# Shaping a minibinder for a phosphopantetheine-binding protein

The target is a phosphopantetheine-binding protein from Actinomycetes: MDESKKVQTMESSPRSHSADLDFSGSADVLELVRSVWRDVLDFEPDDDIGFFDSGGDSHLLFVLVDRLSKASGQKLKTIEVLKADTVSGQADLLIRLRQAQPENSTDDS

The starting design is a helical minibinder of 88 residues: SIEEEFEKLFEELEKENREDAIIFITVQAMYKRVMRLHAKGRISKREIRRYIRKLRRIRRRLRKKGTEQARKIVRFINKVIRELRALI

Structure prediction before any mutation:
């Protein structure tokens, strides 16, 4: 009785494989940040133009911080996002924070 | 430095009054924009004076509030204005 078990041949390729992000995570993080900015600003950002130069304001900055935190799984401080004021800068910030998280790994470095 | 003072005061303001923190971020953003453009030679003295006028309007509104937090931001704005005036 395995009529339901036939691996839905038309089943979209399973997304359980996310290991492809391990060695090129910077590109994936960059797109994540760009996507969040696009949603907050309602247009496509330039990676190297600052948030306030791209039409952002202080109210939208708090929205940005909240959404970046949720999308990345990182606990971001507003001051950190402010100091990294571009898409590229915030992608670098997220990468640095991911590498510096001791809770998820106990490296003996 | 102005950046170190910003970081310390911002954490305090964010806990106490988000509206003041928003104003404070705006002041810092103006400062950093002027300094960045000036370093690139891409801002005129007239434009710098325009930023100083905006900062003076923000300072006036904060002085009317009369709160301790507003006074701290006013002192920060005074430092920013002094640095911007040195560029013109």
């Amino acid at each position: 009785m395995d009529e339901s078990k036939k691996v839905q041949t038309m089943e979209s390729s399973p997304r359980s494989h996310s290991a492809d992000l391990d060695f090129s995570g910077s590109a994936d993080v960059l797109e994540l940040v760009r996507s969040v900015w696009r949603d907050v600003l309602d247009f496509e950002p330039d990676d190297d133009i600052g948030f306030f130069d791209s039409g952002g304001d202080s109210h939208l900055l708090f929205v940005l911080v909240d959404r970046l935190s949720k999308a990345s799984g990182q606990k971001l401080k507003t001051i950190e996002v402010l100091k990294a004021d571009t898409v590229s800068g915030q992608a670098d910030l997220l990468i640095r924070l991911r590498q510096a998280q001791p809770e998820n790994s106990t490296d003996d470095s | 430095s102005i950046e170190e003072e910003f970081e310390k005061l911002f954490e305090e303001l964010e806990k106490e009054n988000r509206e003041d923190a928003i104003i404070f971020i705006t002041v810092q953003a103006m400062y950093k924009r002027v300094m960045r453009l000036h370093a690139k030679g891409r801002i005129s003295k007239r434009e710098i004076r325009r930023y100083i006028r905006k900062l003076r309007r923000i300072r006036r509104r904060l002085r009317k509030k009369g709160t301790e937090q507003a006074r701290k931001i006013v002192r920060f704005i005074n430092k920013v204005i002094r640095e911007l005036r040195a560029l013109i």

The site on the target is mostly helical. It combines hydrophobic side chains (Phe52, Leu61, Phe62, Ile79, Leu82) with polar ones (Ser58, His59, Thr78) and charged ones (Asp53, Lys77, Lys83).

All structures and outcomes here are computed, and none has been checked by experiment. Each trial alters the working design, meaning the best so far, and is judged against it.

1. Problem: Binder Arg50, in helix 3, has no lasting contact with the target. What does changing arginine 50 to lysine do to binding? Solution: Nothing notable; predicted binding holds steady, and arginine stays. Lysine makes no lasting contact either, and it preserves the positive charge.

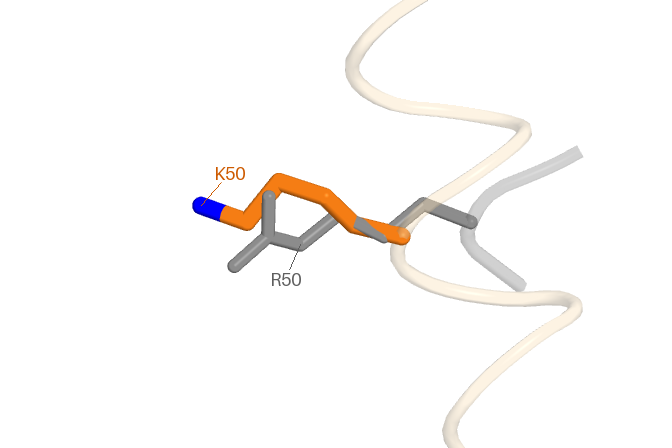
Arginine 50 to lysine, with the old side chain gray and the new one orange; target residues, otherwise blue, are too distant to appear. These views use one predicted model apiece and draw its polar contacts as dashes; the text goes by what most predictions agree on, which may be fewer bonds.

2. Problem: Binder Phe6 rests against target Ile79 and Leu82, while binder Arg36 forms salt bridges with target Asp53 and Asp85. How might phenylalanine 6 to isoleucine, plus arginine 36 to lysine, affect engagement? Solution: Much weaker engagement is predicted, and both are dropped. The binder can no longer be placed reliably, so neither change can be singled out.

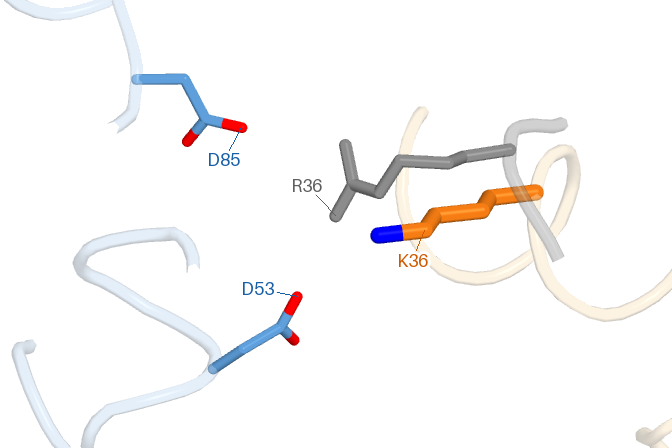
Arginine 36 to lysine, with target Asp53 and Asp85.

3. Problem: Binder Arg18, in helix 2, lies against target Phe62. Is arginine 18 to leucine an upgrade? Solution: No, it's a large predicted downgrade. No reliable bound arrangement emerges to explain it, though arginine's long, positively charged side chain may suit the aromatic ring better.

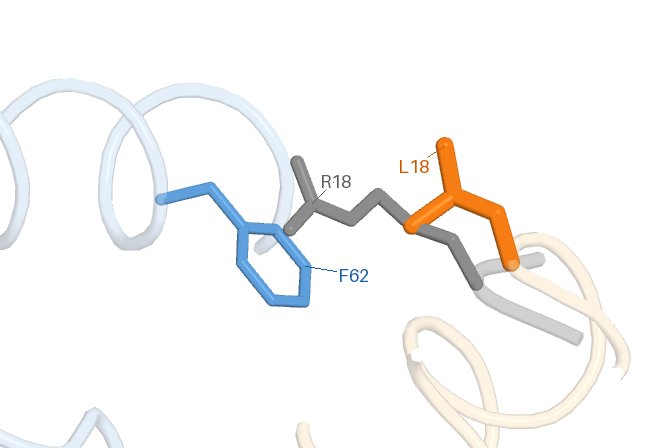
Arginine 18 to leucine, with target Phe62.

4. Problem: Binder Ala29, in helix 2, touches target Phe52. Would alanine 29 to valine disrupt binding? Solution: No, it enhances predicted binding and joins the working design. Valine meets the same ring, and its two extra carbons probably fill the space more snugly.

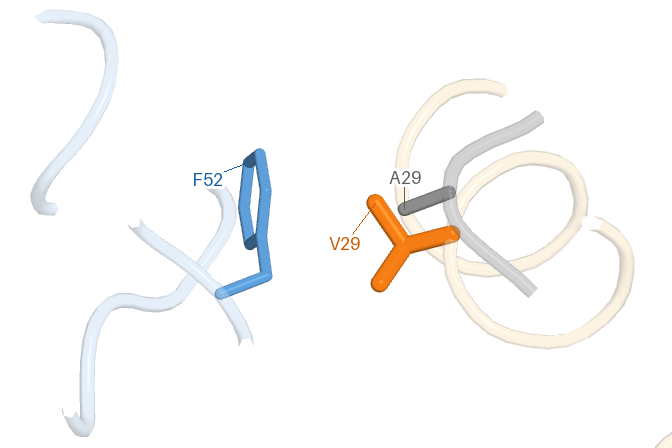
Alanine 29 to valine, beside target Phe52.

5. Problem: Binder Arg36 now pairs with target Asp53. What does arginine 36 to methionine do to binding? Solution: It weakens predicted binding, so arginine stays. Uncharged methionine finds no stable partner, which suggests that the salt bridge matters.

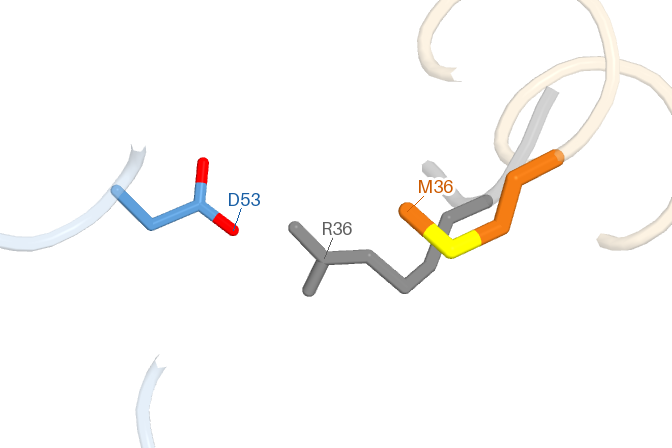
Arginine 36 to methionine, with target Asp53.

6. Problem: Binder Asn17 sits in the loop between helices 1 and 2, without a steady target contact. What would you expect asparagine 17 to serine to do to engagement? Solution: Stronger engagement is predicted, and serine is carried forward. It has no steady contact either, so the contacts don't explain the gain.

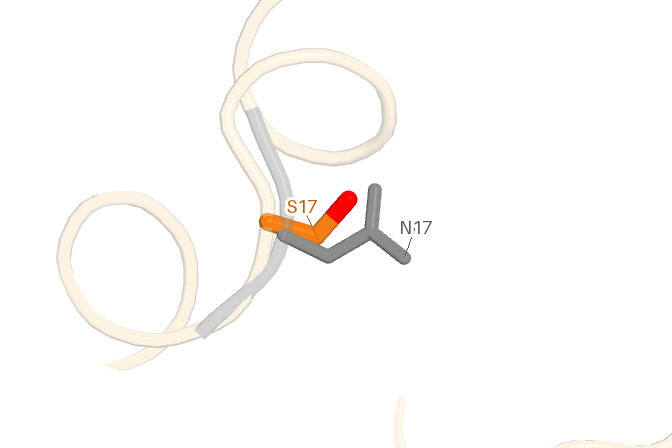
Asparagine 17 to serine, with no target residue close enough to show.

7. Problem: Binder Ile22, in helix 2, nestles against target Ser58, His59 and Phe62, and its backbone hydrogen-bonds to that serine. Is isoleucine 22 to leucine an improvement? Solution: No, it's a predicted downgrade. Leucine keeps the other contacts but loses target His59, so isoleucine's branching probably fits better.

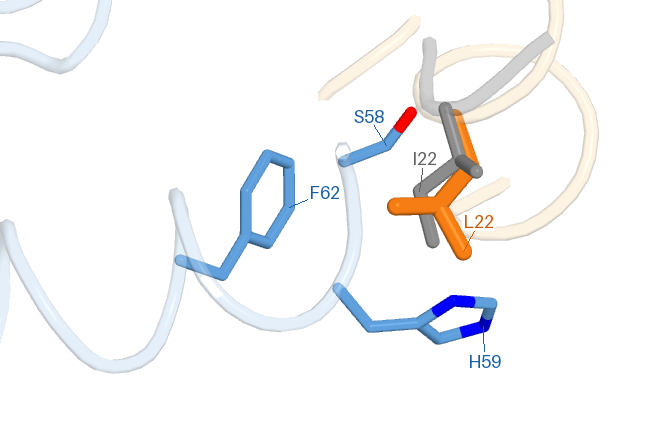
Isoleucine 22 to leucine, among target Ser58, His59 and Phe62.

8. Problem: Binder Ala21, in helix 2, only grazes target Phe62. Would alanine 21 to histidine disrupt binding? Solution: Yes, predicted binding suffers badly. Histidine presses against that ring, while binder Glu14 loses contact with it. The added bulk may crowd the existing fit.

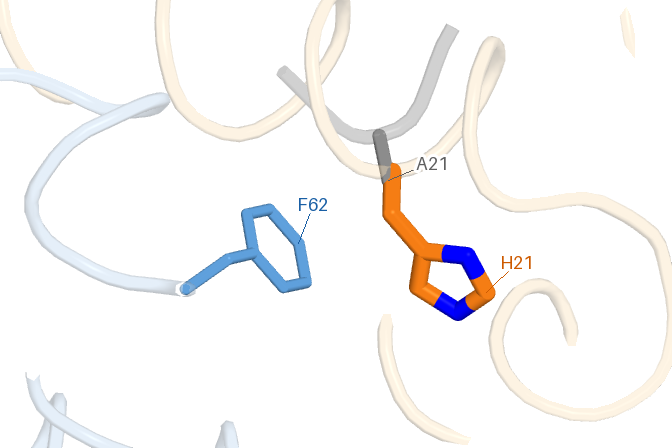
Alanine 21 to histidine, beside target Phe62.

9. Problem: Binder Glu7 touches target Ile79 and Lys83, forming a salt bridge with the latter, while binder Gln28 has no steady partner. What do glutamate 7 to aspartate and glutamine 28 to tyrosine do to binding? Solution: Together they strengthen predicted binding, and both are kept. Aspartate retains only the salt bridge, and tyrosine leans on target Leu82 and hydrogen-bonds to target Lys83. Binder Glu3 also gains a salt bridge to that lysine. The new contacts plausibly help, but the credit belongs to the pair.

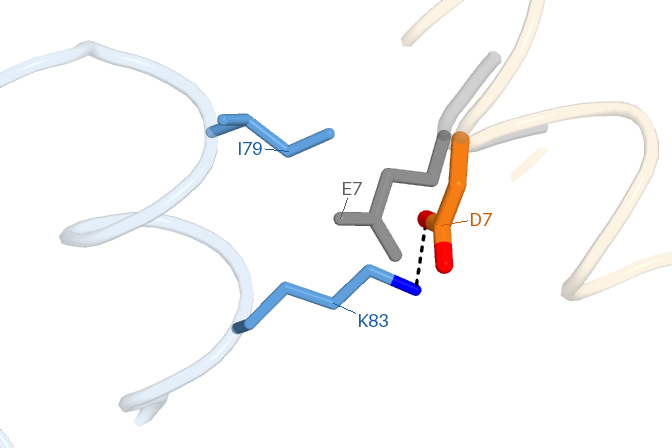
Glutamate 7 to aspartate, with target Ile79 and Lys83.

10. Problem: Binder Arg57, in helix 3, makes no sustained target contact. How might arginine 57 to lysine affect engagement? Solution: Essentially no difference is predicted, and the working design stands. Lysine also stays off the interface, where swapping like charges probably matters little.

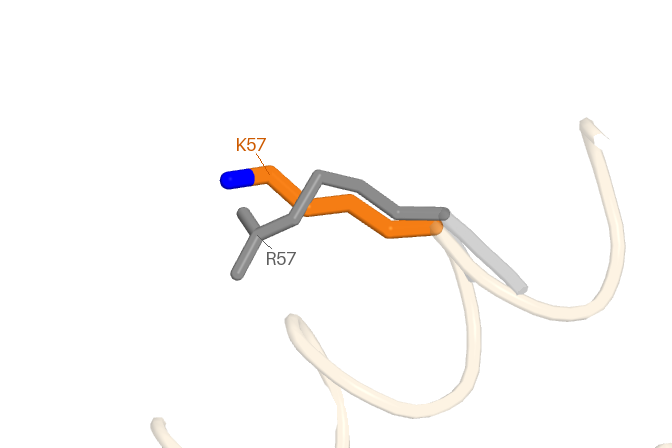
Arginine 57 to lysine, with no target residue in range.

11. Problem: Binder Glu3, in helix 1, forms a salt bridge with target Lys83. Is glutamate 3 to histidine an upgrade? Solution: No, it's a sideways move in predicted binding, and glutamate stays. Histidine has no steady contact, and binder Ile25 and Tyr28 slip off target Leu82. The bridge seems dispensable, perhaps because binder Asp7 pairs with the same lysine.

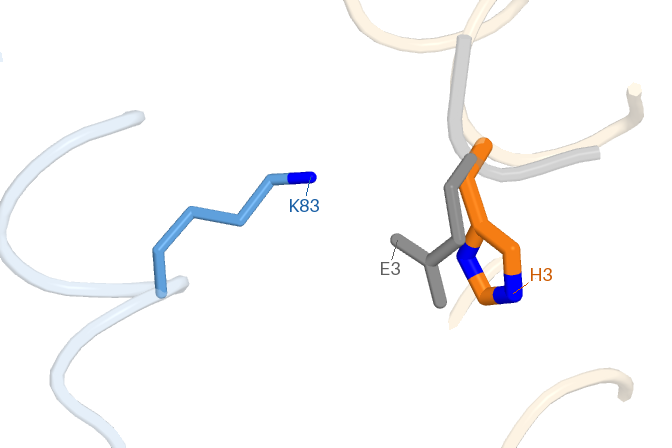
Glutamate 3 to histidine, with target Lys83.

12. Problem: Binder Phe6, in helix 1, still rests on target Ile79 and Leu82. Would phenylalanine 6 to tyrosine disrupt binding? Solution: Yes, modelled binding is severely disrupted. Tyrosine holds no steady contact, and binder Ile22 loses its backbone hydrogen bond to target Ser58. The added hydroxyl is probably costly to bury in this hydrophobic patch.

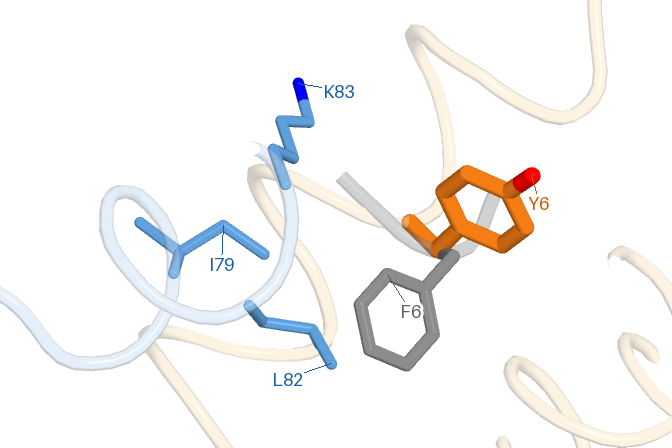
Phenylalanine 6 to tyrosine, with target Ile79, Leu82 and Lys83.

13. Problem: Binder Phe10, in helix 1, sits against target Thr78 and Ile79. What does phenylalanine 10 to tryptophan do to binding? Solution: It weakens predicted binding and is set aside. Tryptophan keeps both contacts and reaches target Phe62, but binder Glu14 loses that ring and its hydrogen bond to target Thr78. The larger side chain seems to displace a useful neighbour.

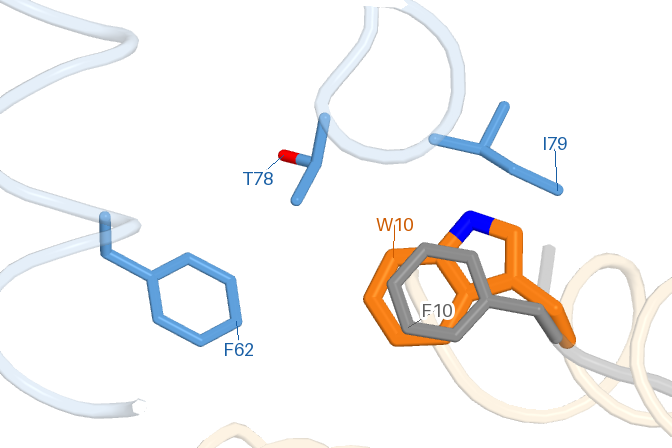
Phenylalanine 10 to tryptophan, with target Phe62, Thr78 and Ile79.

14. Problem: Binder Thr26 hydrogen-bonds to target Ser58, and binder Val29 meets target Phe52. What follows for engagement from threonine 26 to isoleucine plus valine 29 to threonine? Solution: Far weaker engagement is predicted. Isoleucine merely brushes the serine, which also loses its bond to the binder's Ile22 backbone, while the new threonine still touches the ring. Removing a hydroxyl from a polar spot, adding one to a greasy spot, or both could be responsible.

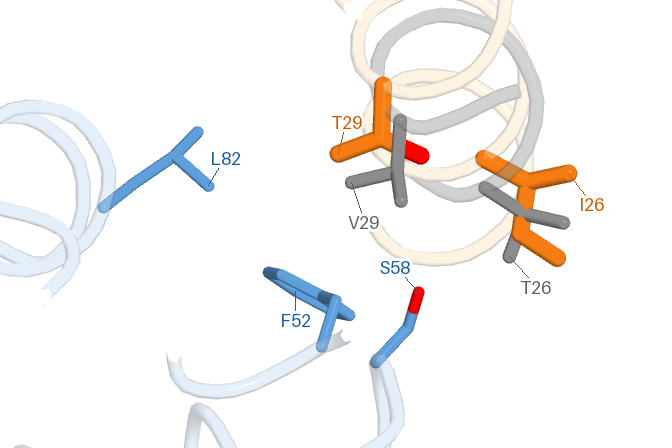
Threonine 26 to isoleucine and valine 29 to threonine, with target Phe52, Ser58 and Leu82.

15. Problem: Binder Phe10 contacts target Thr78 and Ile79, and binder Arg36 pairs with target Asp53. Is phenylalanine 10 to isoleucine, with arginine 36 to tyrosine, an upgrade? Solution: No, it's a steep predicted downgrade. Isoleucine reaches only target Ile79, tyrosine finds no steady partner, and binder Ile25 leaves target Phe52. Lost packing and lost charge may both contribute.

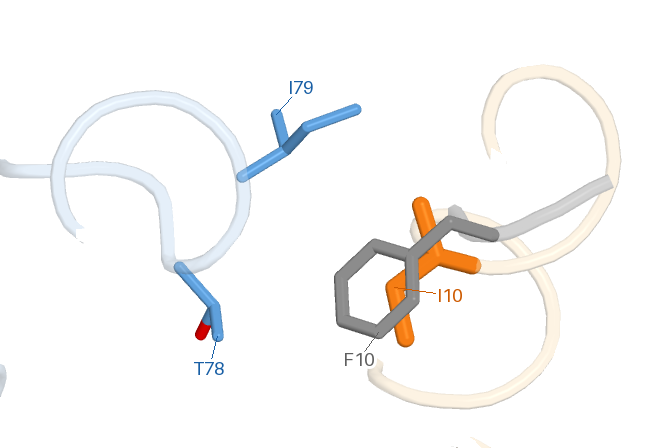
Phenylalanine 10 to isoleucine, with target Thr78 and Ile79.

16. Problem: Binder Tyr28, in helix 2, leans on target Leu82 and hydrogen-bonds to target Lys83. Would tyrosine 28 to valine disrupt binding? Solution: Yes, predicted binding falls sharply. Valine hardly reaches the leucine and cannot make the hydrogen bond, and binder Glu3 loses its salt bridge. Tyrosine's length and hydroxyl probably both count.

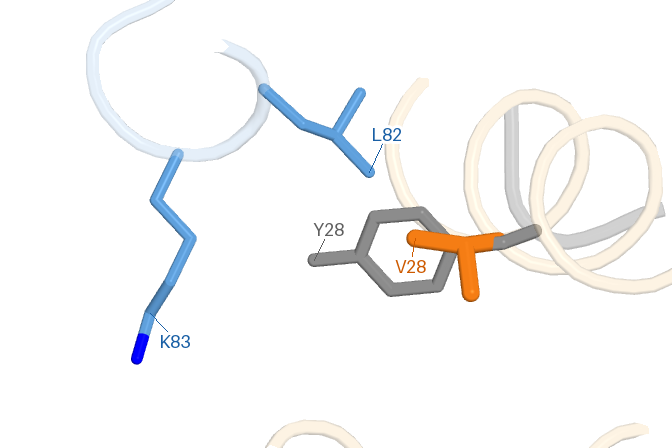
Tyrosine 28 to valine, with target Leu82 and Lys83.

17. Problem: Binder Phe10 sets its ring against target Thr78 and Ile79. What does phenylalanine 10 to histidine do to binding? Solution: It greatly weakens predicted binding. Histidine keeps only the threonine contact, binder Ile22 loses its backbone hydrogen bond, and binder Ile25 leaves target Phe52 and Leu82. A smaller, more polar ring seems to loosen the wider interface.

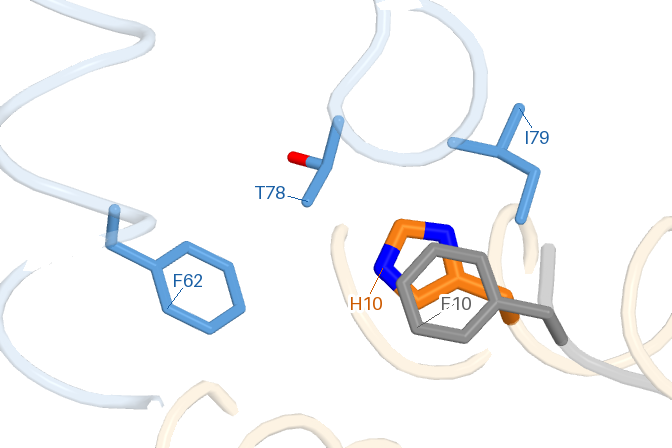
Phenylalanine 10 to histidine, with target Phe62, Thr78 and Ile79.

The best design overall carries alanine 29 to valine, asparagine 17 to serine, glutamate 7 to aspartate and glutamine 28 to tyrosine. Its interface is confidently modelled, and it is predicted to bind far better than the starting design.

Its sequence is: SIEEEFDKLFEELEKESREDAIIFITVYVMYKRVMRLHAKGRISKREIRRYIRKLRRIRRRLRKKGTEQARKIVRFINKVIRELRALI

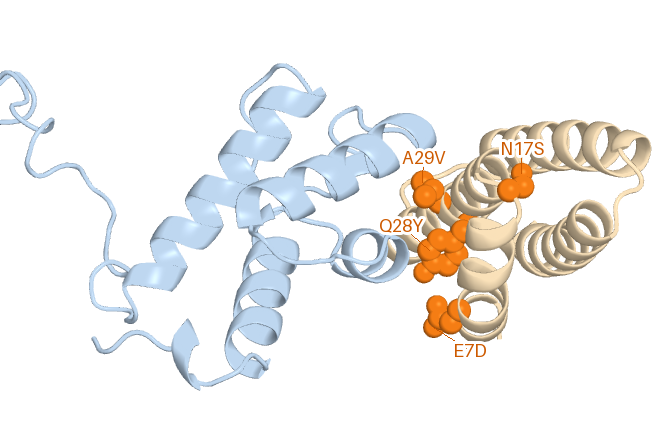
The final complex, with the target pale blue, the binder pale orange and the side chains that differ from the start as orange spheres.

So what does this target want? The predictions favor a closely fitted hydrophobic centre. On binder helix 1, that means phenylalanines at 6 and 10 against target Ile79 and its neighbours. On helix 2, it means isoleucine at 22, valine at 29 against target Phe52, and tyrosine at 28 spanning target Leu82 and Lys83. Binder Ile25 lies amid this packing, though no trial varies it.

Around that centre, the favored design offers polar partners: binder Thr26 and the Ile22 backbone for target Ser58, binder Glu14 for target Thr78, binder Arg33 and Arg36 for target Asp53, and an acidic residue at 7 for target Lys83. The predictions also prefer arginine at 18, a small side chain at 21 and serine in the loop at 17.

They disfavor more polar rings at 6 and 10, extra bulk at 10 and 21, a short side chain at 28 and loss of the positive charge at 36. Here, a new contact that displaces an existing one can leave predicted binding weaker.